Nanobody edits against a DUF4426 domain-containing protein

A tyrosine on a strand of the target, a DUF4426 domain-containing protein from Gammaproteobacteria, offers a binder both an aromatic face and hydrogen-bonding groups. Around it lie polar residues and a greasy patch extending onto helices. All structures and binding changes described here are computational predictions, not observations.

Target: MSKFFLVNLIASIMLFSLPSQAEQKAQLGNYEVHYVAFNSTFIPAEVAKIYGLQRSRYNGLINITVLDSKSANKTPVAVNISGTARNLIGNQKNLEFKEIREGESIYYIAELRHSNEETFRFKLTIDDGKSQQLLEFQQKFYVD

Starting nanobody: EVQLVESGGGLVQAGGSLRLSCVASGISINDFFMAWYRQPPGNERDWVATILMGSPFLADSVKGRFTVSRDNAKNTLYLQMNSLEPEDTATYYCWDPNNKIWGQGTLVTVSS

Computed backbone of the complex, before any changes:
């Protein structure tokens, strides 16, 4: 194999990485999907109690909102979300999303236990009953 | 300089409405987490509402009456307060937990 072929392969991998740097939004089919992962210690203790969430330096939260990008006001959409978080050494955890409705808002929260500086790759399926969309992202968690 | 400035407080009759604003400068409020707290006279600061990107969380005492939102174009966090009760009397503060910054507060007084 020539050195030229290997260089082209590396460049192709880097190109895929660059387009995937969209921060906390993804356009998936007809949906604008907002996602964020954060330490549970960022939420007030009252929020954790109301929603049955564990507030701990070792517990992360994943928040997903699905909006209909075709509607004038980007109306929230109720969906089924399932998926996994896999760390860099290959350990995989299944995510359990709770649906939360607050006024007109619909969003989904899952918990994830983690160690300090542990990085997870997320693979989430968003299913509106007619089609499925795949959301992938990576997040590093810290224990403060 | 980084700061949060609340406004929109005042005196209102019970059953009335107010809209509070929190304008950020030196930072963007499209950070994923922003909150409202309130401090009733002579009491500790209590959590009122949190917005995570576009996902609201509300304290039980204000559910159905208050709405939290933000306008990224105006760099402003809002608290819409309806059906106000005398127990809602407090100084209201916005909070950015990521930058660890409080605003200076805006006073809301609800008369019976």
């Amino acid at each position: 194999m020539s050195k030229f072929f290997l260089v082209n392969l590396i460049a192709s991998i880097m190109l895929f990485s660059l387009p995937s740097q969209a921060e906390q939004k993804a356009q998936l089919g007809n949906y604008e999907v907002h996602y964020v992962a954060f330490n549970s210690t960022f939420i007030p203790a009252e929020v954790a109690k109301i929603y049955g969430l564990q507030r701990s330096r070792y517990n992360g939260l994943i928040n997903i909102t699905v909006l209909d990008s075709k509607s004038a006001n980007k109306t929230p959409v109720a969906v089924n979300i399932s998926g996994t978080a896999r760390n860099l050494i290959g350990n995989q955890k299944n995510l359990e999303f709770k649906e939360i409705r607050e006024g007109e808002s619909i969003y989904y929260i899952a918990e994830l236990r983690h160690s300090n500086e542990e990085t997870f790759r997320f693979k989430l399926t968003i299913d509106d009953g007619k089609s499925q969309q795949l959301l992938e992202f990576q997040q590093k968690f810290y224990v403060d | 300089e980084v700061q949060l400035v609340e406004s929109g407080g005042g005196l209102v009759q019970a059953g009335g409405s107010l809209r509070l604003s929190c304008v950020a400068s030196g930072i963007s409020i499209n950070d994923f987490f922003m909150a409202w707290y309130r401090q009733p006279p002579g009491n500790e600061r209590d959590w009122v509402a949190t917005i995570l990107m576009g996902s609201p969380f509300l304290a039980d005492s204000v559910k159905g009456r208050f709405t939290v939102s933000r306008d990224n174009a105006k760099n402003t966090l809002y608290l819409q307060m309806n059906s106000l009760e005398p127990e809602d009397t407090a100084t209201y503060y916005c909070w950015d937990p990521n930058n660890k910054i409080w605003g200076q507060g805006t006073l809301v007084t609800v008369s019976s």

Numbering is sequential along each chain, with no antibody scheme. The nanobody's CDR2 lies against that tyrosine, target Y107, while CDR1 meets target V36, F38, F42 and I43. Every edit is to the nanobody, and each mutant is compared with the working design, initially the starting sequence.

S55→A, in CDR2, is predicted to be deleterious. The serine hydrogen-bonds to target N63 and T65 and rests against Y107, whereas the alanine mutant cannot be placed reliably. Removing the hydroxyl probably leaves those polar target side chains without their partner.

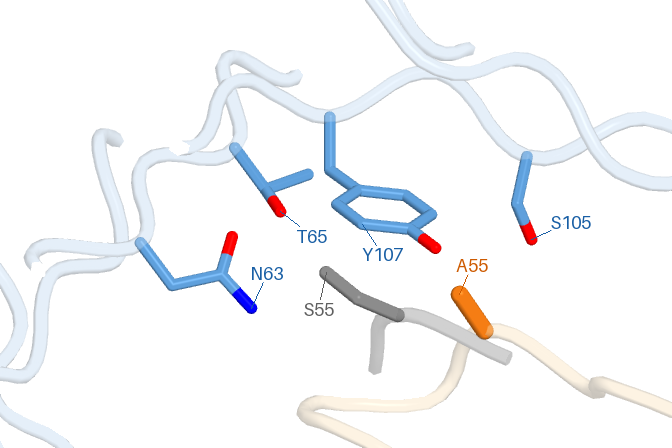
S55→A beside target N63, T65 and Y107, with the old side chain gray, the new one orange and target residues blue. Throughout, dashed lines are the polar contacts of just the one model drawn; a bond that most other predictions lack is treated as absent in the text.

With P56→K, also in CDR2, computed binding goes down. The proline nestles against target E102, S105 and Y107, with a backbone hydrogen bond to Y107. The mutant has no dependable pose. Lysine could in principle pair with the glutamate, but the compact ring that restrains the loop may matter more.

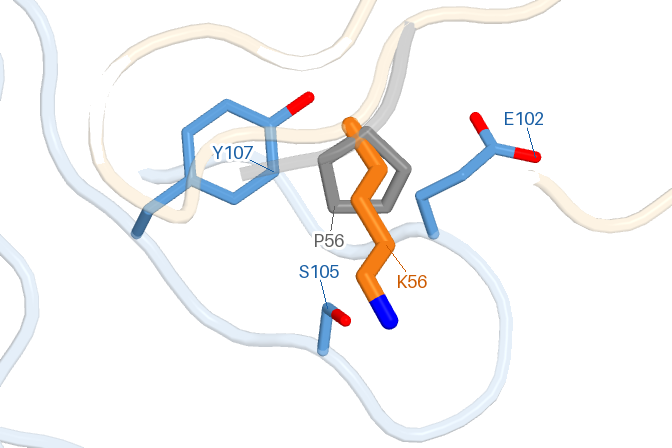
P56→K overlaid on the earlier pose, with target E102, S105 and Y107.

D31→G + F33→M + G54→K + N98→Q sends computed binding sharply up. In CDR1, G31 grazes target E23, where aspartate had no stable contact, and M33 adds target F38 to the F42 and I43 contacts that phenylalanine made. In CDR2, K54 lies along target H34 and T65, where glycine only brushed S105. In CDR3, Q98 reaches target Q21, replacing a faint touch on F42. The backbone of nanobody L58 also gains a hydrogen bond to target Y51. Flexible side chains may fill the interface better, though no single edit can be credited. This mutant becomes the working design.

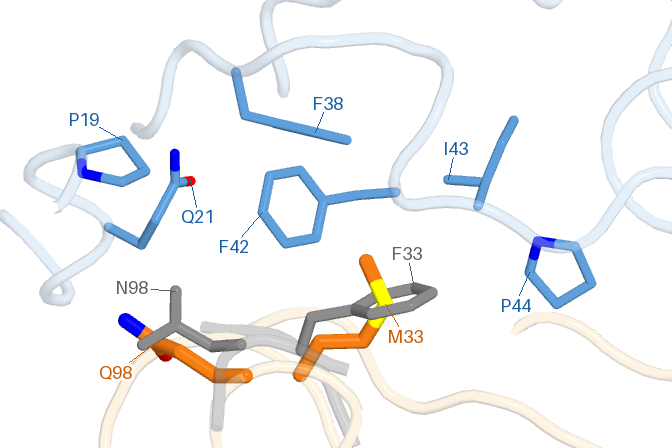
F33→M and N98→Q, with target Q21, F38, F42 and I43.

L52→Y is predicted to be strongly deleterious. This CDR2 leucine sits against target F38 and N63, and no trustworthy pose emerges with tyrosine. The space may suit a moderate aliphatic side chain better than a rigid ring with a polar tip.

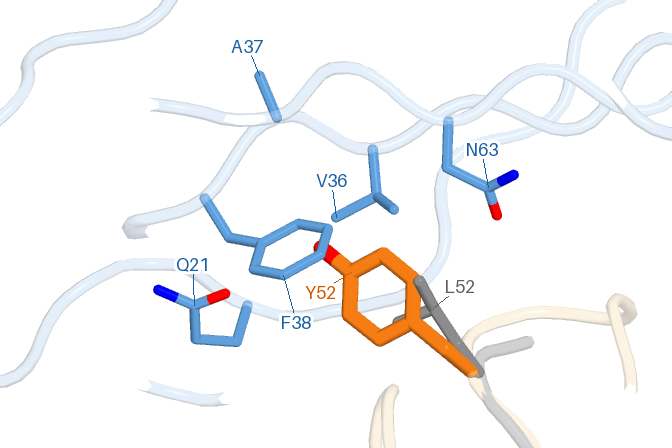
L52→Y overlaid on the earlier pose, with target V36, F38 and N63.

Computed binding falls steeply with G31→K + F32→P + P56→A + F57→L. K31 skims target Q21 instead of E23. P32 retains target Q21, V36 and F38 but loses F42. A56 keeps only a trace of contact with target E102, and L57 holds target V47 and Y51 but gives up Y107 and I109. Nanobody S55 loses its hydrogen bonds as well. New contacts from nanobody L52, M53 and P97 apparently do not compensate for the smaller side chains and the loosened CDR2.

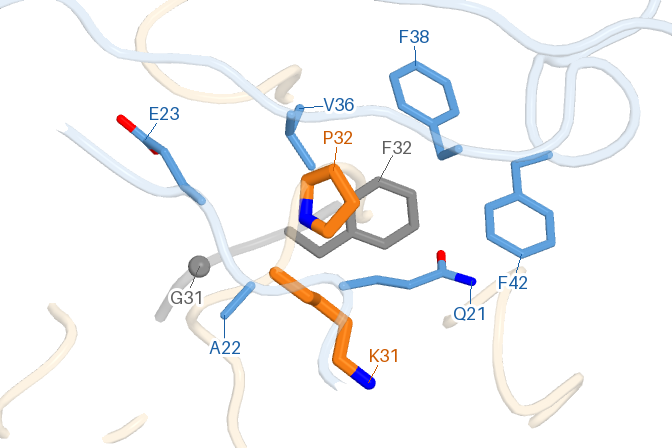
F32→P and G31→K, with target Q21, E23, V36, F38 and F42.

For G31→L + F32→K + M53→R + S55→K, computed binding goes far down. Previously G31 grazed target E23, F32 covered the hydrophobic patch, M53 met target E23 and V36, and S55 bonded to target N63 and T65. The mutant's placement is uncertain, so its contacts cannot be read. Long cationic side chains are plausibly poor substitutes for nonpolar packing and a small hydroxyl.

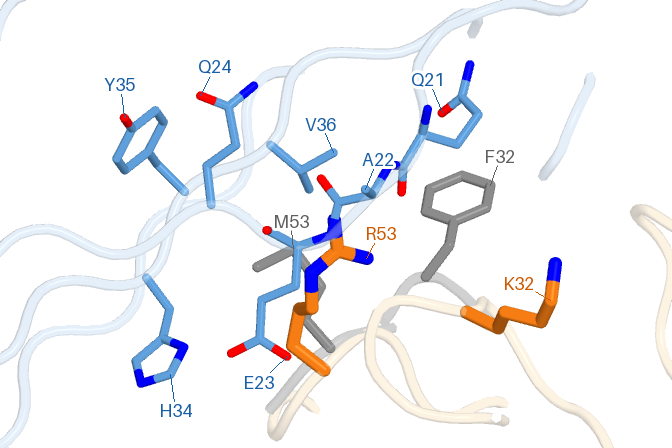
M53→R and F32→K overlaid on the earlier pose, with target Q21, E23, H34 and V36.

The single edit F32→V lowers computed binding. Phenylalanine spans target Q21, V36, F38 and F42, while valine makes no lasting contact. The backbone bond from nanobody L58 to target Y51 also disappears. Being hydrophobic seems insufficient here without the ring's reach and breadth.

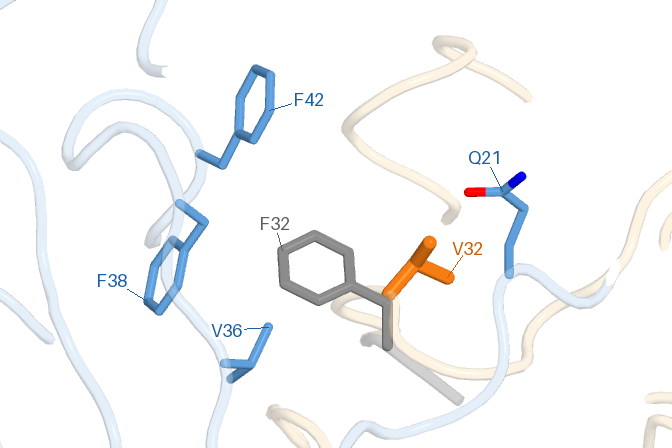
F32→V, with target Q21, V36, F38 and F42.

A large drop in computed binding follows T50→N + L52→R + S55→T + F57→L, all in CDR2. T50 lightly touched target P44 and V47, L52 met target F38 and N63, and F57 lay among target V47, Y51, Y107 and I109. No reliable arrangement replaces these contacts. Threonine preserves the hydroxyl at 55, but its effect cannot be separated from the charge at 52 or the lost ring at 57.

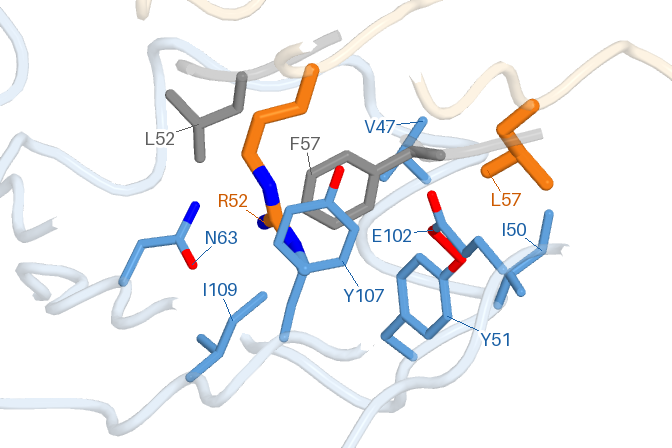
L52→R and F57→L, with target V47, Y51, N63, Y107 and I109.

F32→I + K54→Y + S55→N + L58→R is predicted to be highly deleterious. Like valine, I32 fails to engage the target. Y54 keeps target H34 but loses T65. N55 still bonds to target T65 and touches Y107, but drops the bond to N63. R58 only brushes target E102, which leucine lay against, and lacks the backbone bond to Y51. Nanobody P56 also stops packing against target Y107. Both loops appear less well seated, although nanobody Q98 now reaches target F42.

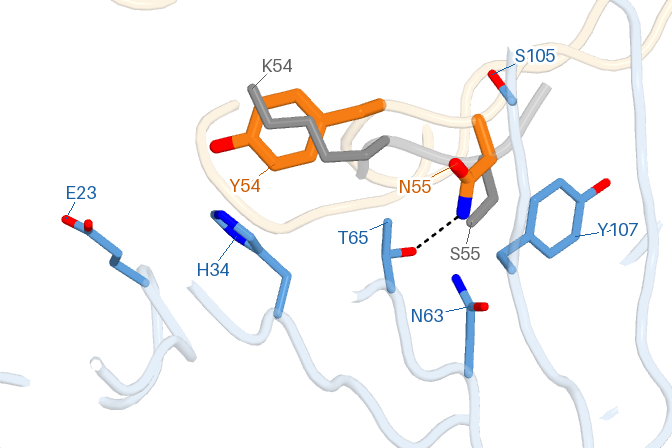
S55→N and K54→Y, with target H34, N63, T65 and Y107.

A59→M, in CDR2, is predicted to be beneficial. Alanine and methionine both just skim I50 on a target helix, so the contacts do not explain the gain. The edit is carried into the working design.

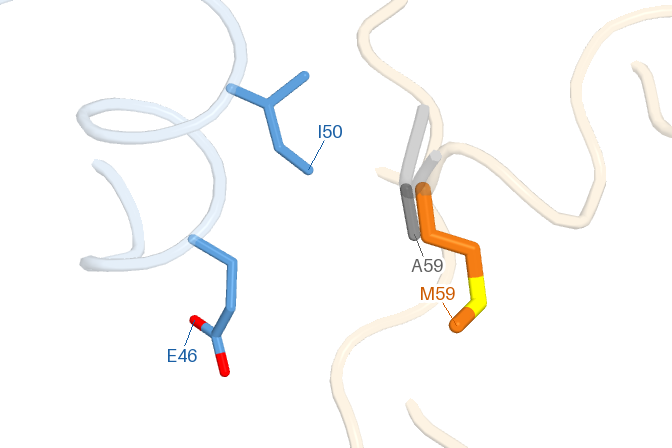
A59→M, with target E46 and I50.

Under M33→F + T50→F + K54→E + Q98→V, computed binding goes down markedly. The pose shifts, and F33 touches target F38 without methionine's F42 and I43 contacts. F50 presses on target I43 and P44, E54 trades target H34 and T65 for a hydrogen bond to S105, and V98 grazes target A37 and F38 instead of P19, Q21 and F42. Nanobody F32 loses target F38 and F42, suggesting that the new contacts come at the expense of central ones.

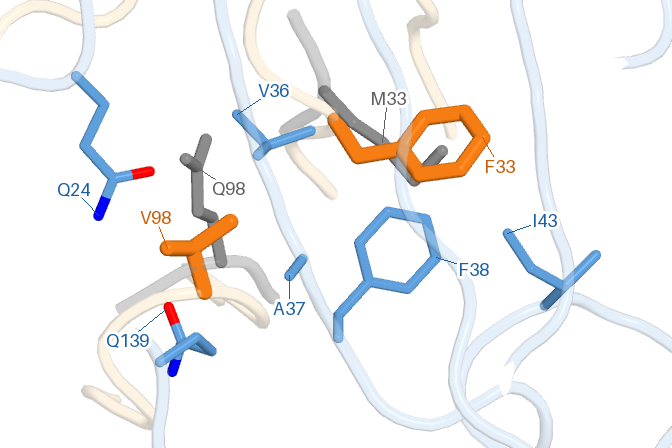
Q98→V and M33→F, with the old binder overlaid on the new pose, beside target V36, A37, F38 and I43.

G31→L + K54→Q + L58→Q + N99→Y greatly reduces computed binding. The nanobody sits differently, with L31 brushing target V36 and Y107 instead of E23. Q54 leaves target H34 and T65 to bond with E102 and S105, and Q58 loses leucine's hold on target Y51 and E102. In CDR3, Y99 bonds to the backbone of target Q24, where asparagine had no stable contact. The new hydrogen bonds apparently cannot replace the earlier fit.

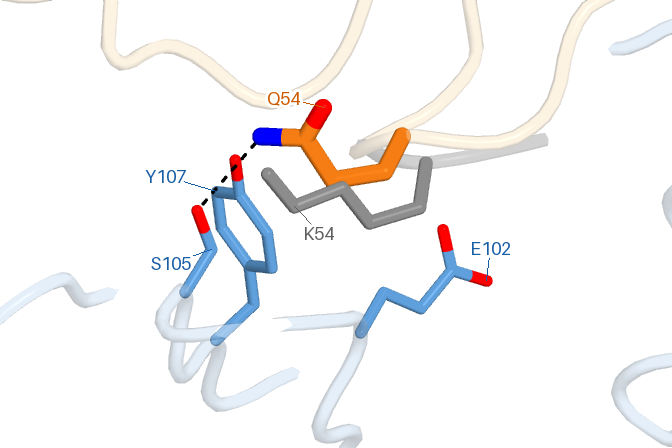
K54→Q, with the old binder overlaid on the new pose, beside target E102, S105 and Y107.

The predicted effect of G31→L + F32→T + L52→R + P97→R is severely deleterious, and the pose is unresolved. G31 and the CDR3 residue P97 had only glancing contacts, with target E23 and F42 respectively. F32 and L52 both lay against target F38, so making them polar is a likely cause, though not an isolated one.

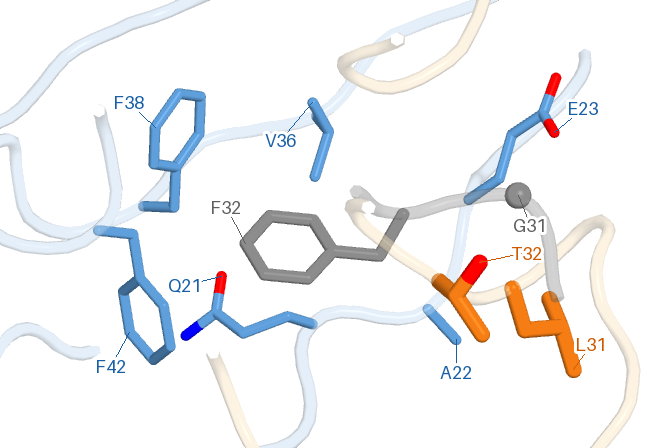
G31→L and F32→T overlaid on the earlier pose, with target E23, V36, F38 and F42.

Computed binding also goes well down for F32→M + T50→V + L52→K + S55→A, which has no credible pose. M32 and V50 are both nonpolar, but the set removes the ring from the target's hydrophobic patch, puts a charge where leucine met target F38, and deletes the hydroxyl serving target N63 and T65. That last edit was already predicted to be deleterious alone.

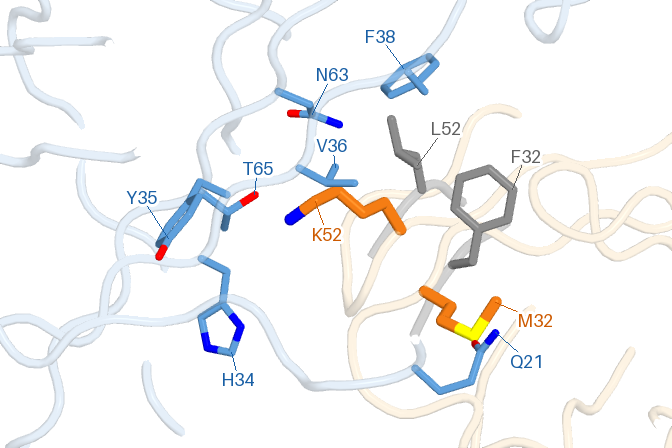
L52→K and F32→M, with target V36, F38, N63 and T65.

F32→R takes computed binding far down. Arginine keeps none of phenylalanine's contacts with target Q21, V36, F38 and F42, and nanobody L58 and K63 lose their hydrogen bonds to target Y51. Some packing appears elsewhere, including nanobody N30 against target A22. Together with valine, this result suggests that the position needs a side chain both large and nonpolar.

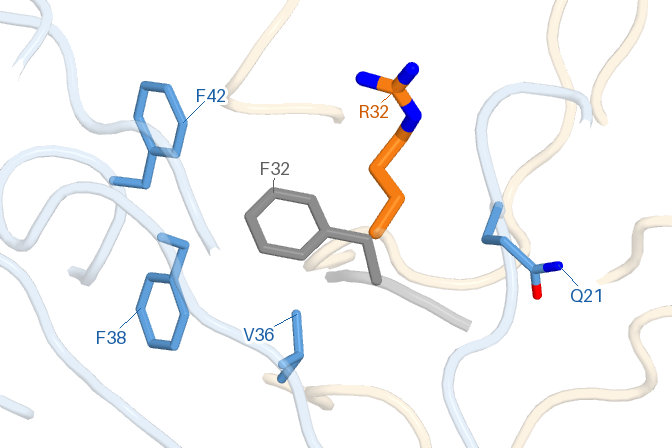
F32→R, with target Q21, V36, F38 and F42.

The best design overall carries D31→G + F33→M + G54→K + A59→M + N98→Q. Its interface is modelled with confidence, and its computed binding is far above that of the starting nanobody.

Final nanobody: EVQLVESGGGLVQAGGSLRLSCVASGISINGFMMAWYRQPPGNERDWVATILMKSPFLMDSVKGRFTVSRDNAKNTLYLQMNSLEPEDTATYYCWDPQNKIWGQGTLVTVSS

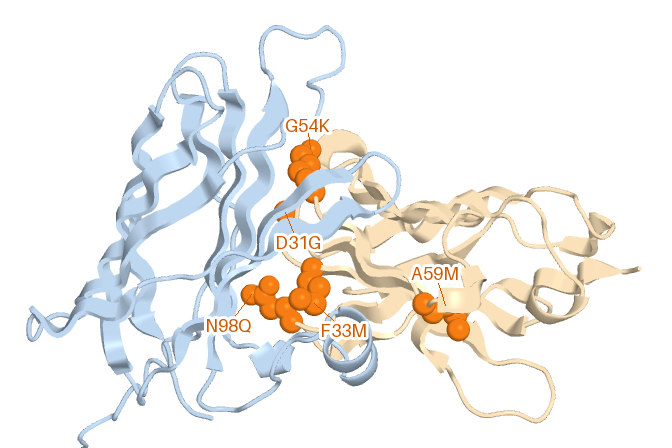
The final complex, with the target pale blue, the nanobody pale orange and side chains that differ from the start as orange spheres.

The predictions favor a binder that covers the target's hydrophobic patch while seating CDR2 closely against Y107. Single edits support keeping an aromatic ring at nanobody position 32 for target V36, F38 and F42, leucine at 52 beside target F38, a small hydroxyl at 55 for target N63 and T65, and proline at 56 against target Y107. Methionine at 59 is also favored, for reasons the contacts leave open. Nanobody M33, K54, F57 and L58 contribute packing but are tested only in combinations. Framework W47, D60 and K63, never edited, meet the target's helical residues, with K63 also forming a salt bridge to target E102. The predictions disfavor shrinking or charging position 32, placing bulky polar groups at 52, removing the hydroxyl at 55, and gaining scattered contacts at the cost of the established pose.